Scientist: An arginine stands out on the strands of this site, a long, charged side chain among valines and threonines. The target is a cupin from Pseudomonadota, possibly a single domain of it, and the binder is a nanobody.

Target sequence: MTPEQFADELAREGFEPAVTVTREAGGMLGDHTHPFEAKALILSGDIRIATATSERVYQAGDVFHLAAEEPHSEFYGMLGVQYLVGRKTRTAA

Starting nanobody: QVQLVESGGGLVQAGGSLRLSCAASGSTASINAMGWYRQAPGKQRELVAAISSGGRTKYADSVKGRFTISRGNAKNTVYLQMNSLSVEDTAVYYCAADPGTTTTDDLELVIYEYWGQGTQVTVSS

Co-folded model of the target and the binder:
């Protein structure tokens, strides 16, 4: 899947316009949540994402998908990671 | 890890003013953009104002001219001065922070990874 095809797919699924995120080699974000659903295509490097139910490494060409408010942590590989990500927010009740 | 703590919310009469503060603590050296979002019942969370580490700002159209975002000397604190408040400004206000990873000039599109628990602002007529 190309970045253009992925961005088109995100738009059809109601995600906000995708943006590129770049994270430094060997870095991390500890356990956190955010209010948006996130879907991302890995462009280069790799990222390990741990949730309550899984822990997986994503490499170039892989897609990760996090639900809104899903607790997770992120660990970046020895070459860092670059990914194209869209967010989708929810309406409050 | 970064923690955001909001303060300054409360009850205010229409036409009044409030100043919100948000302090970031923890591993804050990499924080780039910070901003304020708000969410009223039945509404989506919306950007109110954002400020980059370089001092660029973005405002929602509904608050331009009434609200001012600013950033403390160490860049780990952000303030929102809210003037000429109306009942439509009633919401929970959330502080958000970007750990320096998003490559876009549009502060509305920045992916904010860190979020505070929110502070209630209630404007009475």
């Amino acid at each position: 899947m190309t970045p253009e095809q992925f961005a088109d797919e995100l738009a059809r699924e109601g995600f906000e316009p995708a943006v590129t995120v770049t994270r430094e080699a060997g870095g991390m974000l500890g356990d956190h949540t955010h209010p948006f659903e996130a879907k991302a295509l890995i462009l280069s490097g790799d990222i390990r994402i741990a949730t309550a139910t899984s822990e997986r490494v994503y490499q170039a060409g892989d897609v990760f998908h996090l639900a809104a408010e899903e607790p997770h942590s992120e660990f970046y590989g020895m070459l860092g990671v670059q990914y194209l990500v869209g967010r989708k927010t929810r309406t409050a009740a | 890890q970064v923690q955001l703590v909001e303060s300054g919310g409360g009850l205010v009469q229409a036409g009044g003013s409030l100043r919100l503060s948000c302090a970031a603590s923890g591993s804050t050296a990499s924080i780039n953009a910070m901003g304020w979002y708000r969410q009223a019942p039945g509404k989506q969370r919306e950007l109110v104002a954002a400020i980059s580490s370089g001092g660029r700002t973005k405002y929602a159209d509904s608050v331009k001219g009434r609200f001012t975002i600013s950033r403390g000397n160490a860049k780990n604190t952000v303030y929102l001065q809210m003037n000429s408040l109306s009942v439509e400004d009633t919401a929970v206000y959330y502080c958000a922070a970007d750990p320096g990873t998003t490559t876009t000039d549009d502060l509305e599109l920045v992916i904010y990874e860190y979020w505070g628990q929110g502070t209630q602002v209630t404007v009475s007529s």

How do they meet?

Colleague: Every structure and binding outcome here is a computed prediction, with no experimental measurement behind it. Numbering runs sequentially along each chain, not by an antibody scheme, making that arginine the target's Arg23. The binder's third variable loop, CDR3, lies along the target strand from Val19 to Arg23 and also reaches the target's Leu29, His32, Phe36 and Arg87. Every swap is in the binder, and each trial is compared with the baseline, the best design so far.

Scientist: Suppose I claim that Pro99→Asp/Thr102→Arg, both in CDR3, makes a better binder. Do you agree?

Colleague: I disagree; it is predicted to bind far worse. Pro99 rests against the target's Leu29, and Thr102 against its Val19. The variant has no reliable placement, but charged groups plausibly suit those greasy neighbours poorly.

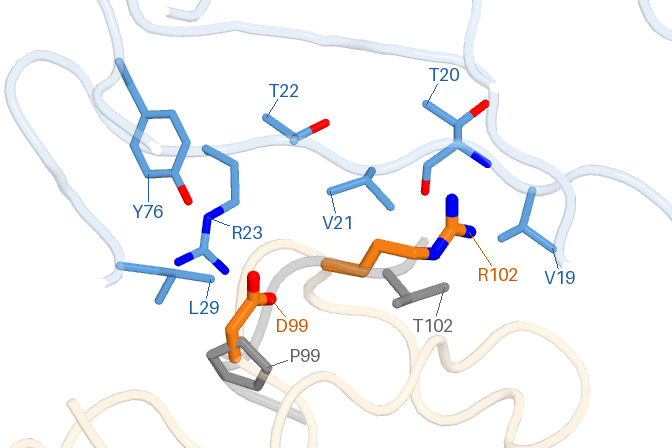
Pro99→Asp/Thr102→Arg laid onto the earlier pose, with old side chains gray, new ones orange and target residues, including Val19, Arg23 and Leu29, blue. Only one of the repeated predictions is pictured each time, with dashes for its possible hydrogen bonds; only those that persist from model to model count as bonds in the text.

Scientist: In which direction does Thr101→Gly/Ile111→Pro push binding?

Colleague: Upward, by prediction, and this becomes the baseline. Gly101 keeps the backbone hydrogen bond to target Thr22 but gives up threonine's contacts with Arg23, which now bonds to the backbone of binder Gly100. Ile111 touches the target's Val19, Phe36 and Val85, whereas proline keeps only Val85, and binder Leu109 leaves Val19. A flexible glycine and a rigid proline may shape the loop better, though neither can be credited alone.

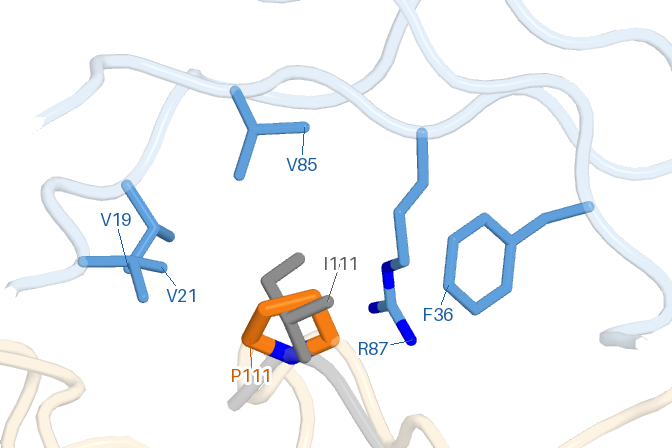
Ile111→Pro beside target Val19, Phe36 and Val85.

Scientist: What is the expected outcome of Asn32→Asp/Thr102→Val?

Colleague: Likely improved, and both swaps carry forward. Position 32, in CDR1, makes no lasting target contact before or after. Valine lies against target Val19 as threonine does, with a methyl replacing the hydroxyl, which may suit that nonpolar spot. Binder Asp98 also gains a salt bridge to target Arg23, and Pro111 shifts from the target's Val85 to its Val19. Either swap could be responsible.

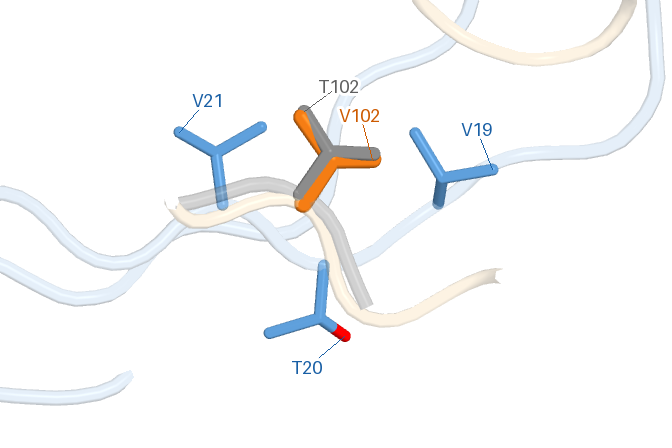
Thr102→Val beside target Val19, Thr20 and Val21.

Scientist: Does Gly101→Glu/Glu113→Asp cost us anything?

Colleague: Yes, a great deal of predicted binding. Glu101 only grazes the strand, and the backbone bonds from binder 100 and 101 to target Arg23 and Thr22 disappear. In the baseline, Glu113 forms a salt bridge with Arg23 and a hydrogen bond with target His32. Aspartate keeps the bridge but loses His32, perhaps for lack of reach.

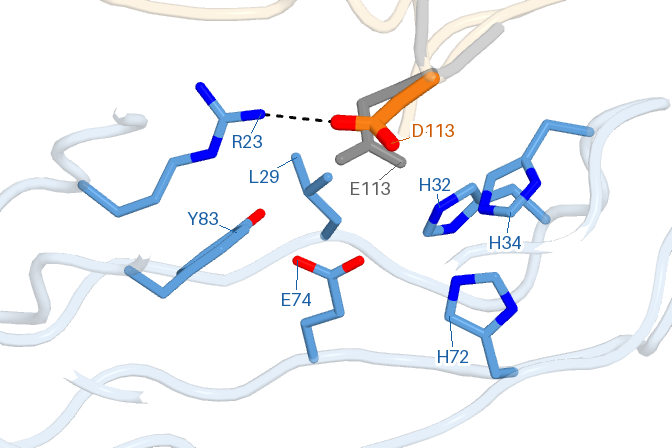
Glu113→Asp among target Arg23, Leu29, His32 and Glu74.

Scientist: After Gly101→Tyr/Pro111→Glu, how well does it bind?

Colleague: Probably far less well. Baseline Gly101 bonds to the backbone of target Thr22, and Pro111 sits against the target's Val19 and Phe36. The variant's position is uncertain, so a ring crowding the strand and a charge in a hydrophobic patch are only possible explanations.

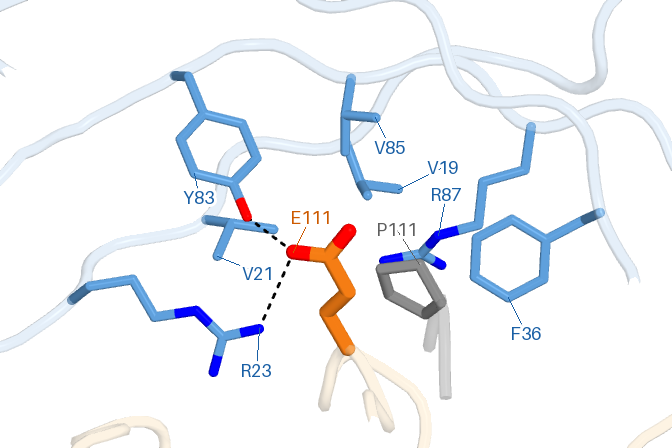
Pro111→Glu near target Val19, Phe36 and Val85.

Scientist: Say I claim Gly101→Thr/Val102→Thr beats the baseline. Agree or disagree?

Colleague: Disagree; restoring the starting threonines is predicted to bind worse. Thr101 keeps the backbone bond to target Thr22, but Thr102 only brushes target Val19, where valine sits snugly. Binder Pro111 gains target Val85, apparently without compensating. This supports glycine and valine as a pair.

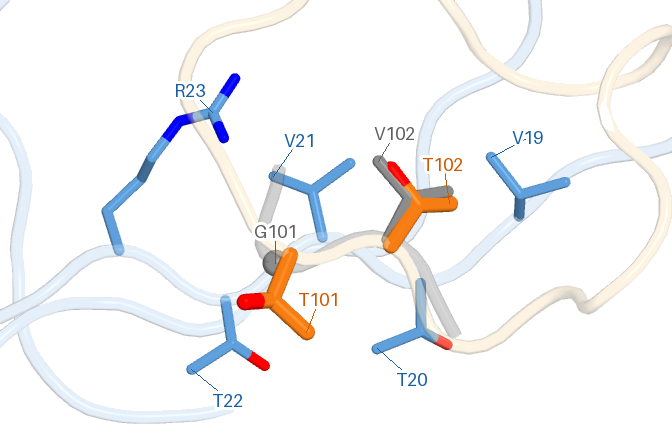
Gly101→Thr/Val102→Thr along target Val19 to Arg23.

Scientist: Which way does Gly101→Arg/Glu113→Met move binding?

Colleague: Sharply downward, as modelled. Arg101 keeps the bond to target Thr22 and adds a salt bridge to target Glu24. Methionine touches the target's Leu29 and His32 but lacks glutamate's salt bridge and hydrogen bond, while binder Pro111 leaves target Phe36. The new charge pair seems unable to offset those losses.

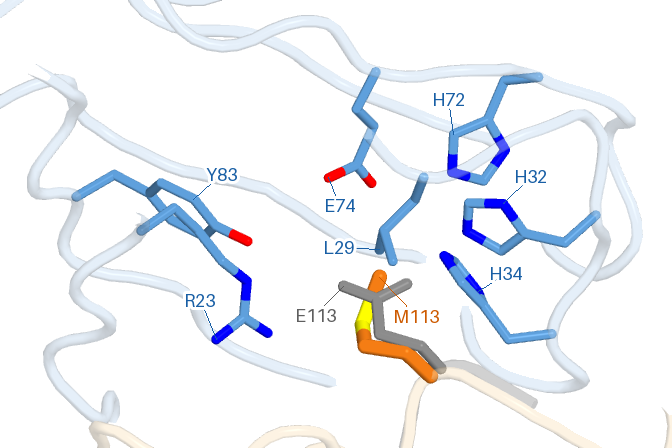
Glu113→Met among target Arg23, Leu29 and His32.

Scientist: What should we expect from Glu108→Trp/Glu113→Val?

Colleague: Likely impaired binding. Position 108 bonds to target Arg87 through its backbone, which tryptophan also manages. Val113 loses glutamate's links to target Arg23 and His32 and hardly reaches Leu29. Binder Asp98 loses its bridge to Arg23 too, and Pro111 trades the target's Phe36 for Arg87. The weakened polar network may explain the drop.

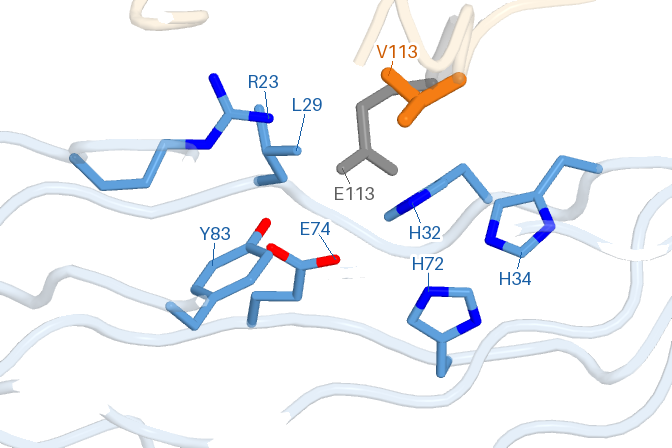
Glu113→Val near target Arg23, Leu29 and His32.

Scientist: Is any binding lost with Glu108→Tyr/Tyr112→Arg?

Colleague: Yes, the predicted loss is large. Baseline Glu108 holds target Arg87 by its backbone, and Tyr112 merely skims the target's His34, Phe36 and Arg87. No dependable pose emerges for the variant, so the contacts leave this unexplained.

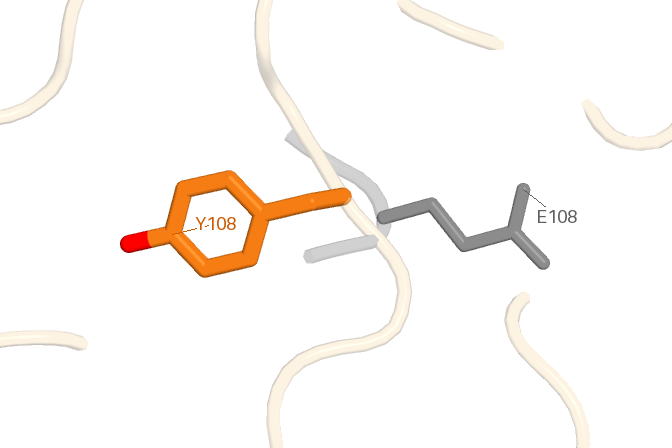
Glu108→Tyr laid onto the earlier pose, with no target residue close enough to draw.

Scientist: How well does the nanobody bind after Leu109→Tyr/Pro111→Gln?

Colleague: Probably much less well. In the current baseline Leu109 lies against target Val19; tyrosine moves to the target's Glu16 and Pro17. Gln111 keeps Val19 but exchanges target Phe36 for Val85, and its amide may be a poor match for those valines. Binder Asp98 and Gln44 also lose their links to target Arg23 and Thr89, respectively.

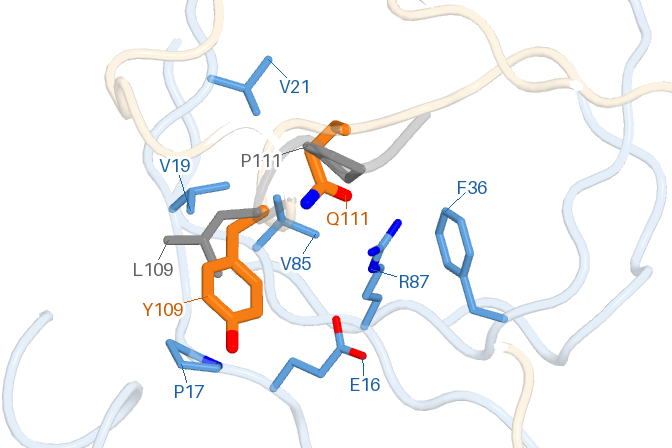
Leu109→Tyr/Pro111→Gln with target Glu16, Pro17, Val19, Phe36 and Val85.

Scientist: Would you agree that Pro99→Ser/Pro111→Val is a better binder?

Colleague: No, it is computed to be far worse. In the baseline, Pro99 meets target Leu29 and Pro111 meets target Val19 and Phe36, while the variant cannot be placed with confidence. Proline restricts the backbone, so removing both may leave the loop too floppy.

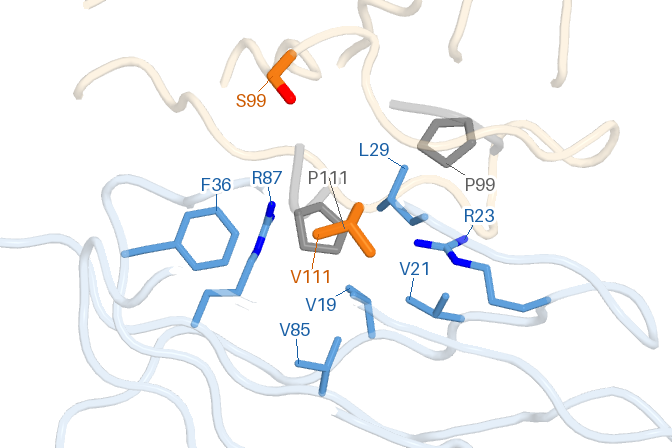
Pro99→Ser/Pro111→Val with target Val19, Leu29 and Phe36.

Scientist: Where does Pro99→Ala/Tyr112→Val send binding?

Colleague: Steeply downward in the prediction. It removes the proline ring that meets target Leu29 and the tyrosine lying loosely near target Phe36. The new contacts are too uncertain to read. Each replacement of Pro99 has fared badly, though always alongside another swap.

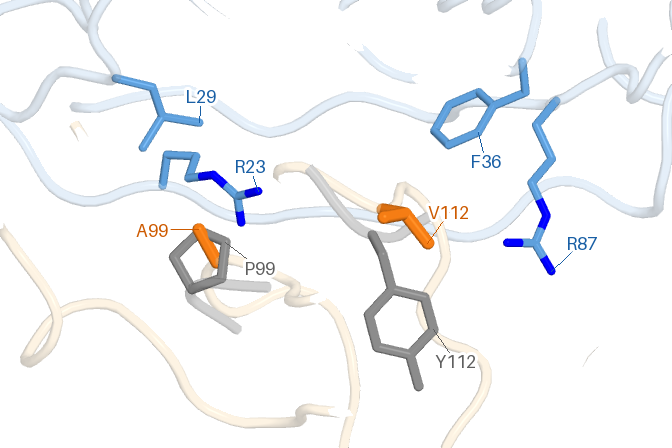
Pro99→Ala/Tyr112→Val laid onto the earlier pose, with target Arg23, Leu29, Phe36 and Arg87.

Scientist: What is the forecast for Gly100→Gln/Pro111→Tyr against the baseline?

Colleague: Likely severely impaired. Gln100 replaces glycine's backbone bond to target Arg23 with packing there and a bond to the backbone of target Glu24. Tyr111 leaves the target's Val19 and covers its Val21, Phe36 and Val85. Meanwhile binder Gly101 and Val102 lose target Thr22 and Val19, suggesting that added bulk pries the loop off the strand.

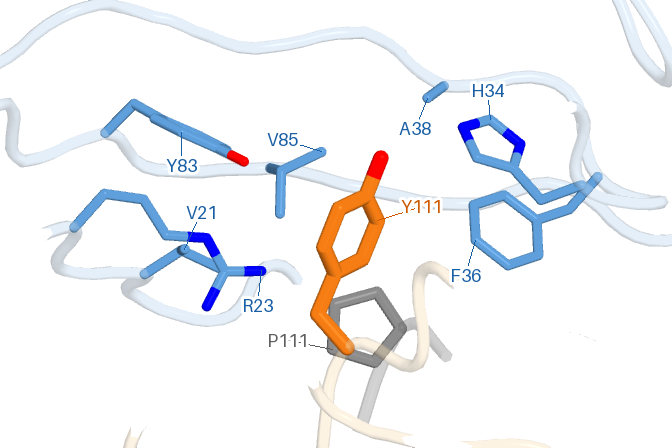
Pro111→Tyr among target Val21, Phe36 and Val85.

Scientist: Do we pay anything for Gly101→Lys/Pro111→Ala?

Colleague: Yes, expected binding falls a long way. Lys101 loses the bond to target Thr22 and finds no stable partner, while Ala111 barely reaches the patch that proline occupies. Binder Gly100 loses target Arg23, and framework residues Tyr37 and Gln44 lose their bonds to target Arg87 and Thr89, so the disturbance appears to spread beyond the loop.

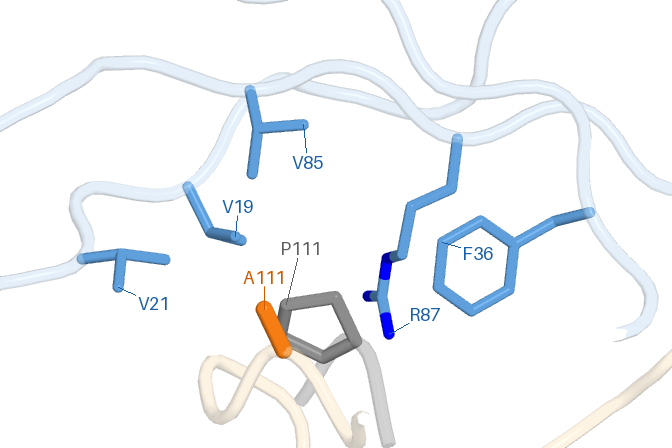
Pro111→Ala near target Val19, Val21 and Phe36.

Scientist: With Gly100→Glu/Tyr112→Gln, how good is binding?

Colleague: Probably far poorer than before. Baseline Gly100 offers its backbone to target Arg23, and Tyr112 makes only glancing contact. Glutamate might look like a partner for that arginine, but no trustworthy pose supports the idea. The loop may need glycine's backbone freedom here.

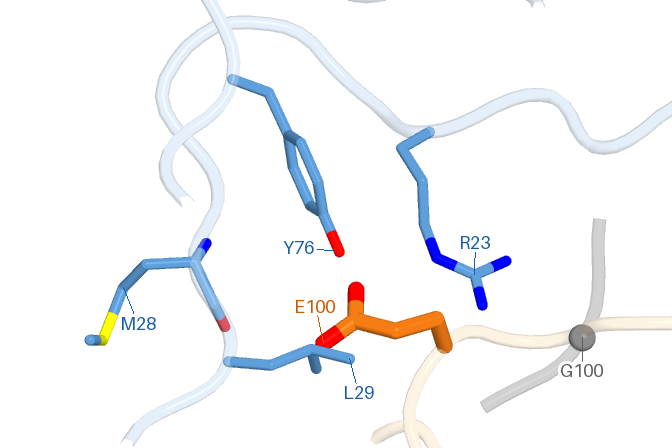
Gly100→Glu laid onto the earlier pose, near target Arg23, Met28, Leu29 and Tyr76.

Scientist: Take the claim that Gly100→Asn/Glu113→Ile improves on the baseline. Do you accept it?

Colleague: I don't; predicted binding is far worse. Both original residues engage target Arg23, and Glu113 also bonds to target His32. The variant's arrangement is unresolved, but isoleucine's side chain can supply neither polar interaction, which may be part of the reason.

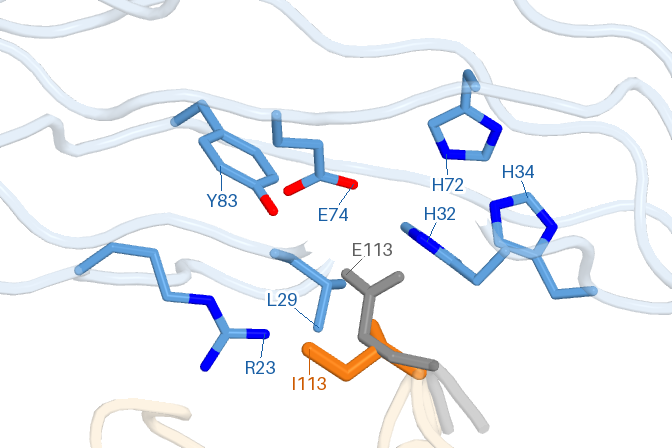
Glu113→Ile near target Arg23, Leu29 and His32.

Scientist: In which direction does Thr103→Gln/Leu109→Arg take binding?

Colleague: Upward, as computed, giving a new baseline. Gln103 keeps the backbone pairing and packing with target Thr20, though threonine's side-chain hydrogen bond goes. Arg109 still lies against target Val19 and adds a bond to the backbone of target Ala18, so its long stem may stand in for leucine while its tip reaches farther. Binder Val102 also gains target Val21. The swaps' separate shares are unknown.

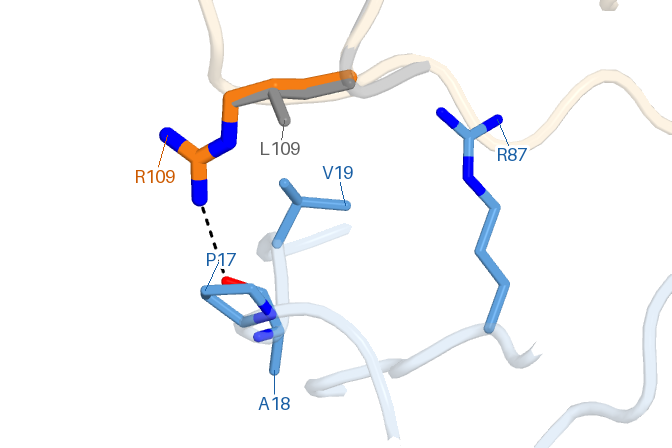
Leu109→Arg beside target Pro17, Ala18, Val19 and Arg87.

Scientist: What outcome is expected for Gly100→Ala/Pro111→Tyr?

Colleague: Likely greatly impaired. Tyr111 leaves the target's Val19 for its Val21, Ala38 and Val85, keeps Phe36 and bonds to His34. Ala100 loses the backbone bond to target Arg23, which binder Pro99 picks up. Yet binder Gly101 again loses target Thr22, and Val102 leaves the target's Val19 and Val21. The ring's contacts seem a poor trade for the strand, although both tyrosine variants also alter Gly100.

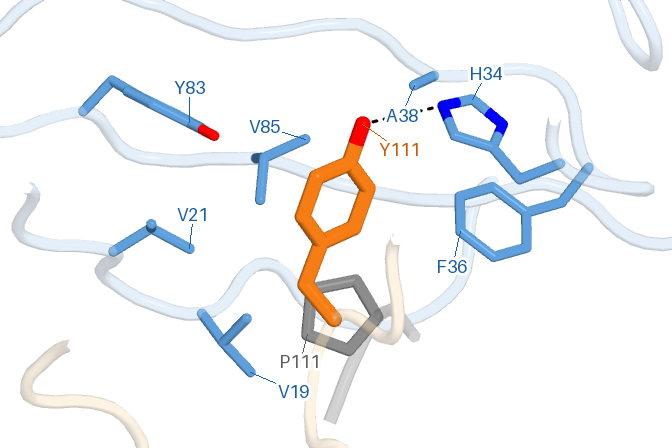
Pro111→Tyr among target Val21, His34, Phe36, Ala38 and Val85.

Scientist: Which design comes out best overall?

Colleague: The one carrying Asn32→Asp/Thr101→Gly/Thr102→Val/Thr103→Gln/Leu109→Arg/Ile111→Pro. It is predicted to bind far better than the start, with a confidently modelled interface.

Its sequence: QVQLVESGGGLVQAGGSLRLSCAASGSTASIDAMGWYRQAPGKQRELVAAISSGGRTKYADSVKGRFTISRGNAKNTVYLQMNSLSVEDTAVYYCAADPGGVQTDDLERVPYEYWGQGTQVTVSS

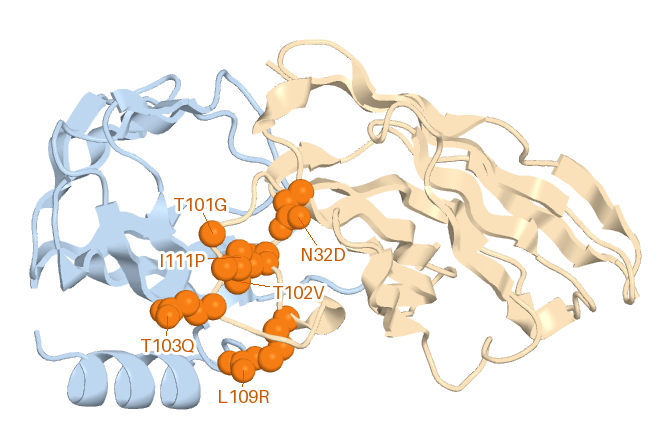
The whole final complex, with the target pale blue, the binder pale orange and side chains that differ from the start as orange spheres.

Scientist: So what does this target want from a binder?

Colleague: The predictions favor a CDR3 that pairs backbone to backbone with the target's Thr20 and Thr22, through binder positions 103 and 101. They favor glycine at 100 and 101, with compact nonpolar residues around them: Pro99 against target Leu29, Val102 against target Val19 and Val21, and Pro111 against target Val19 and Phe36. At binder 109, arginine offers both a nonpolar stem and a hydrogen-bonding tip, and is favored together with glutamine at 103.

For the target's Arg23, they favor acidic partners at binder 98 and 113, with glutamate at 113 long enough to bond to target His32 as well. The backbone of binder 108 and 110 holds target Arg87, helped by framework Tyr37, while framework Trp115 covers target His34 and Pro35.

They disfavor replacing the glycines or prolines, shortening or neutralizing Glu113, and adding bulk that wins side-chain contacts at the expense of strand pairing. Since the swaps all come in pairs, each preference at a single position remains an inference.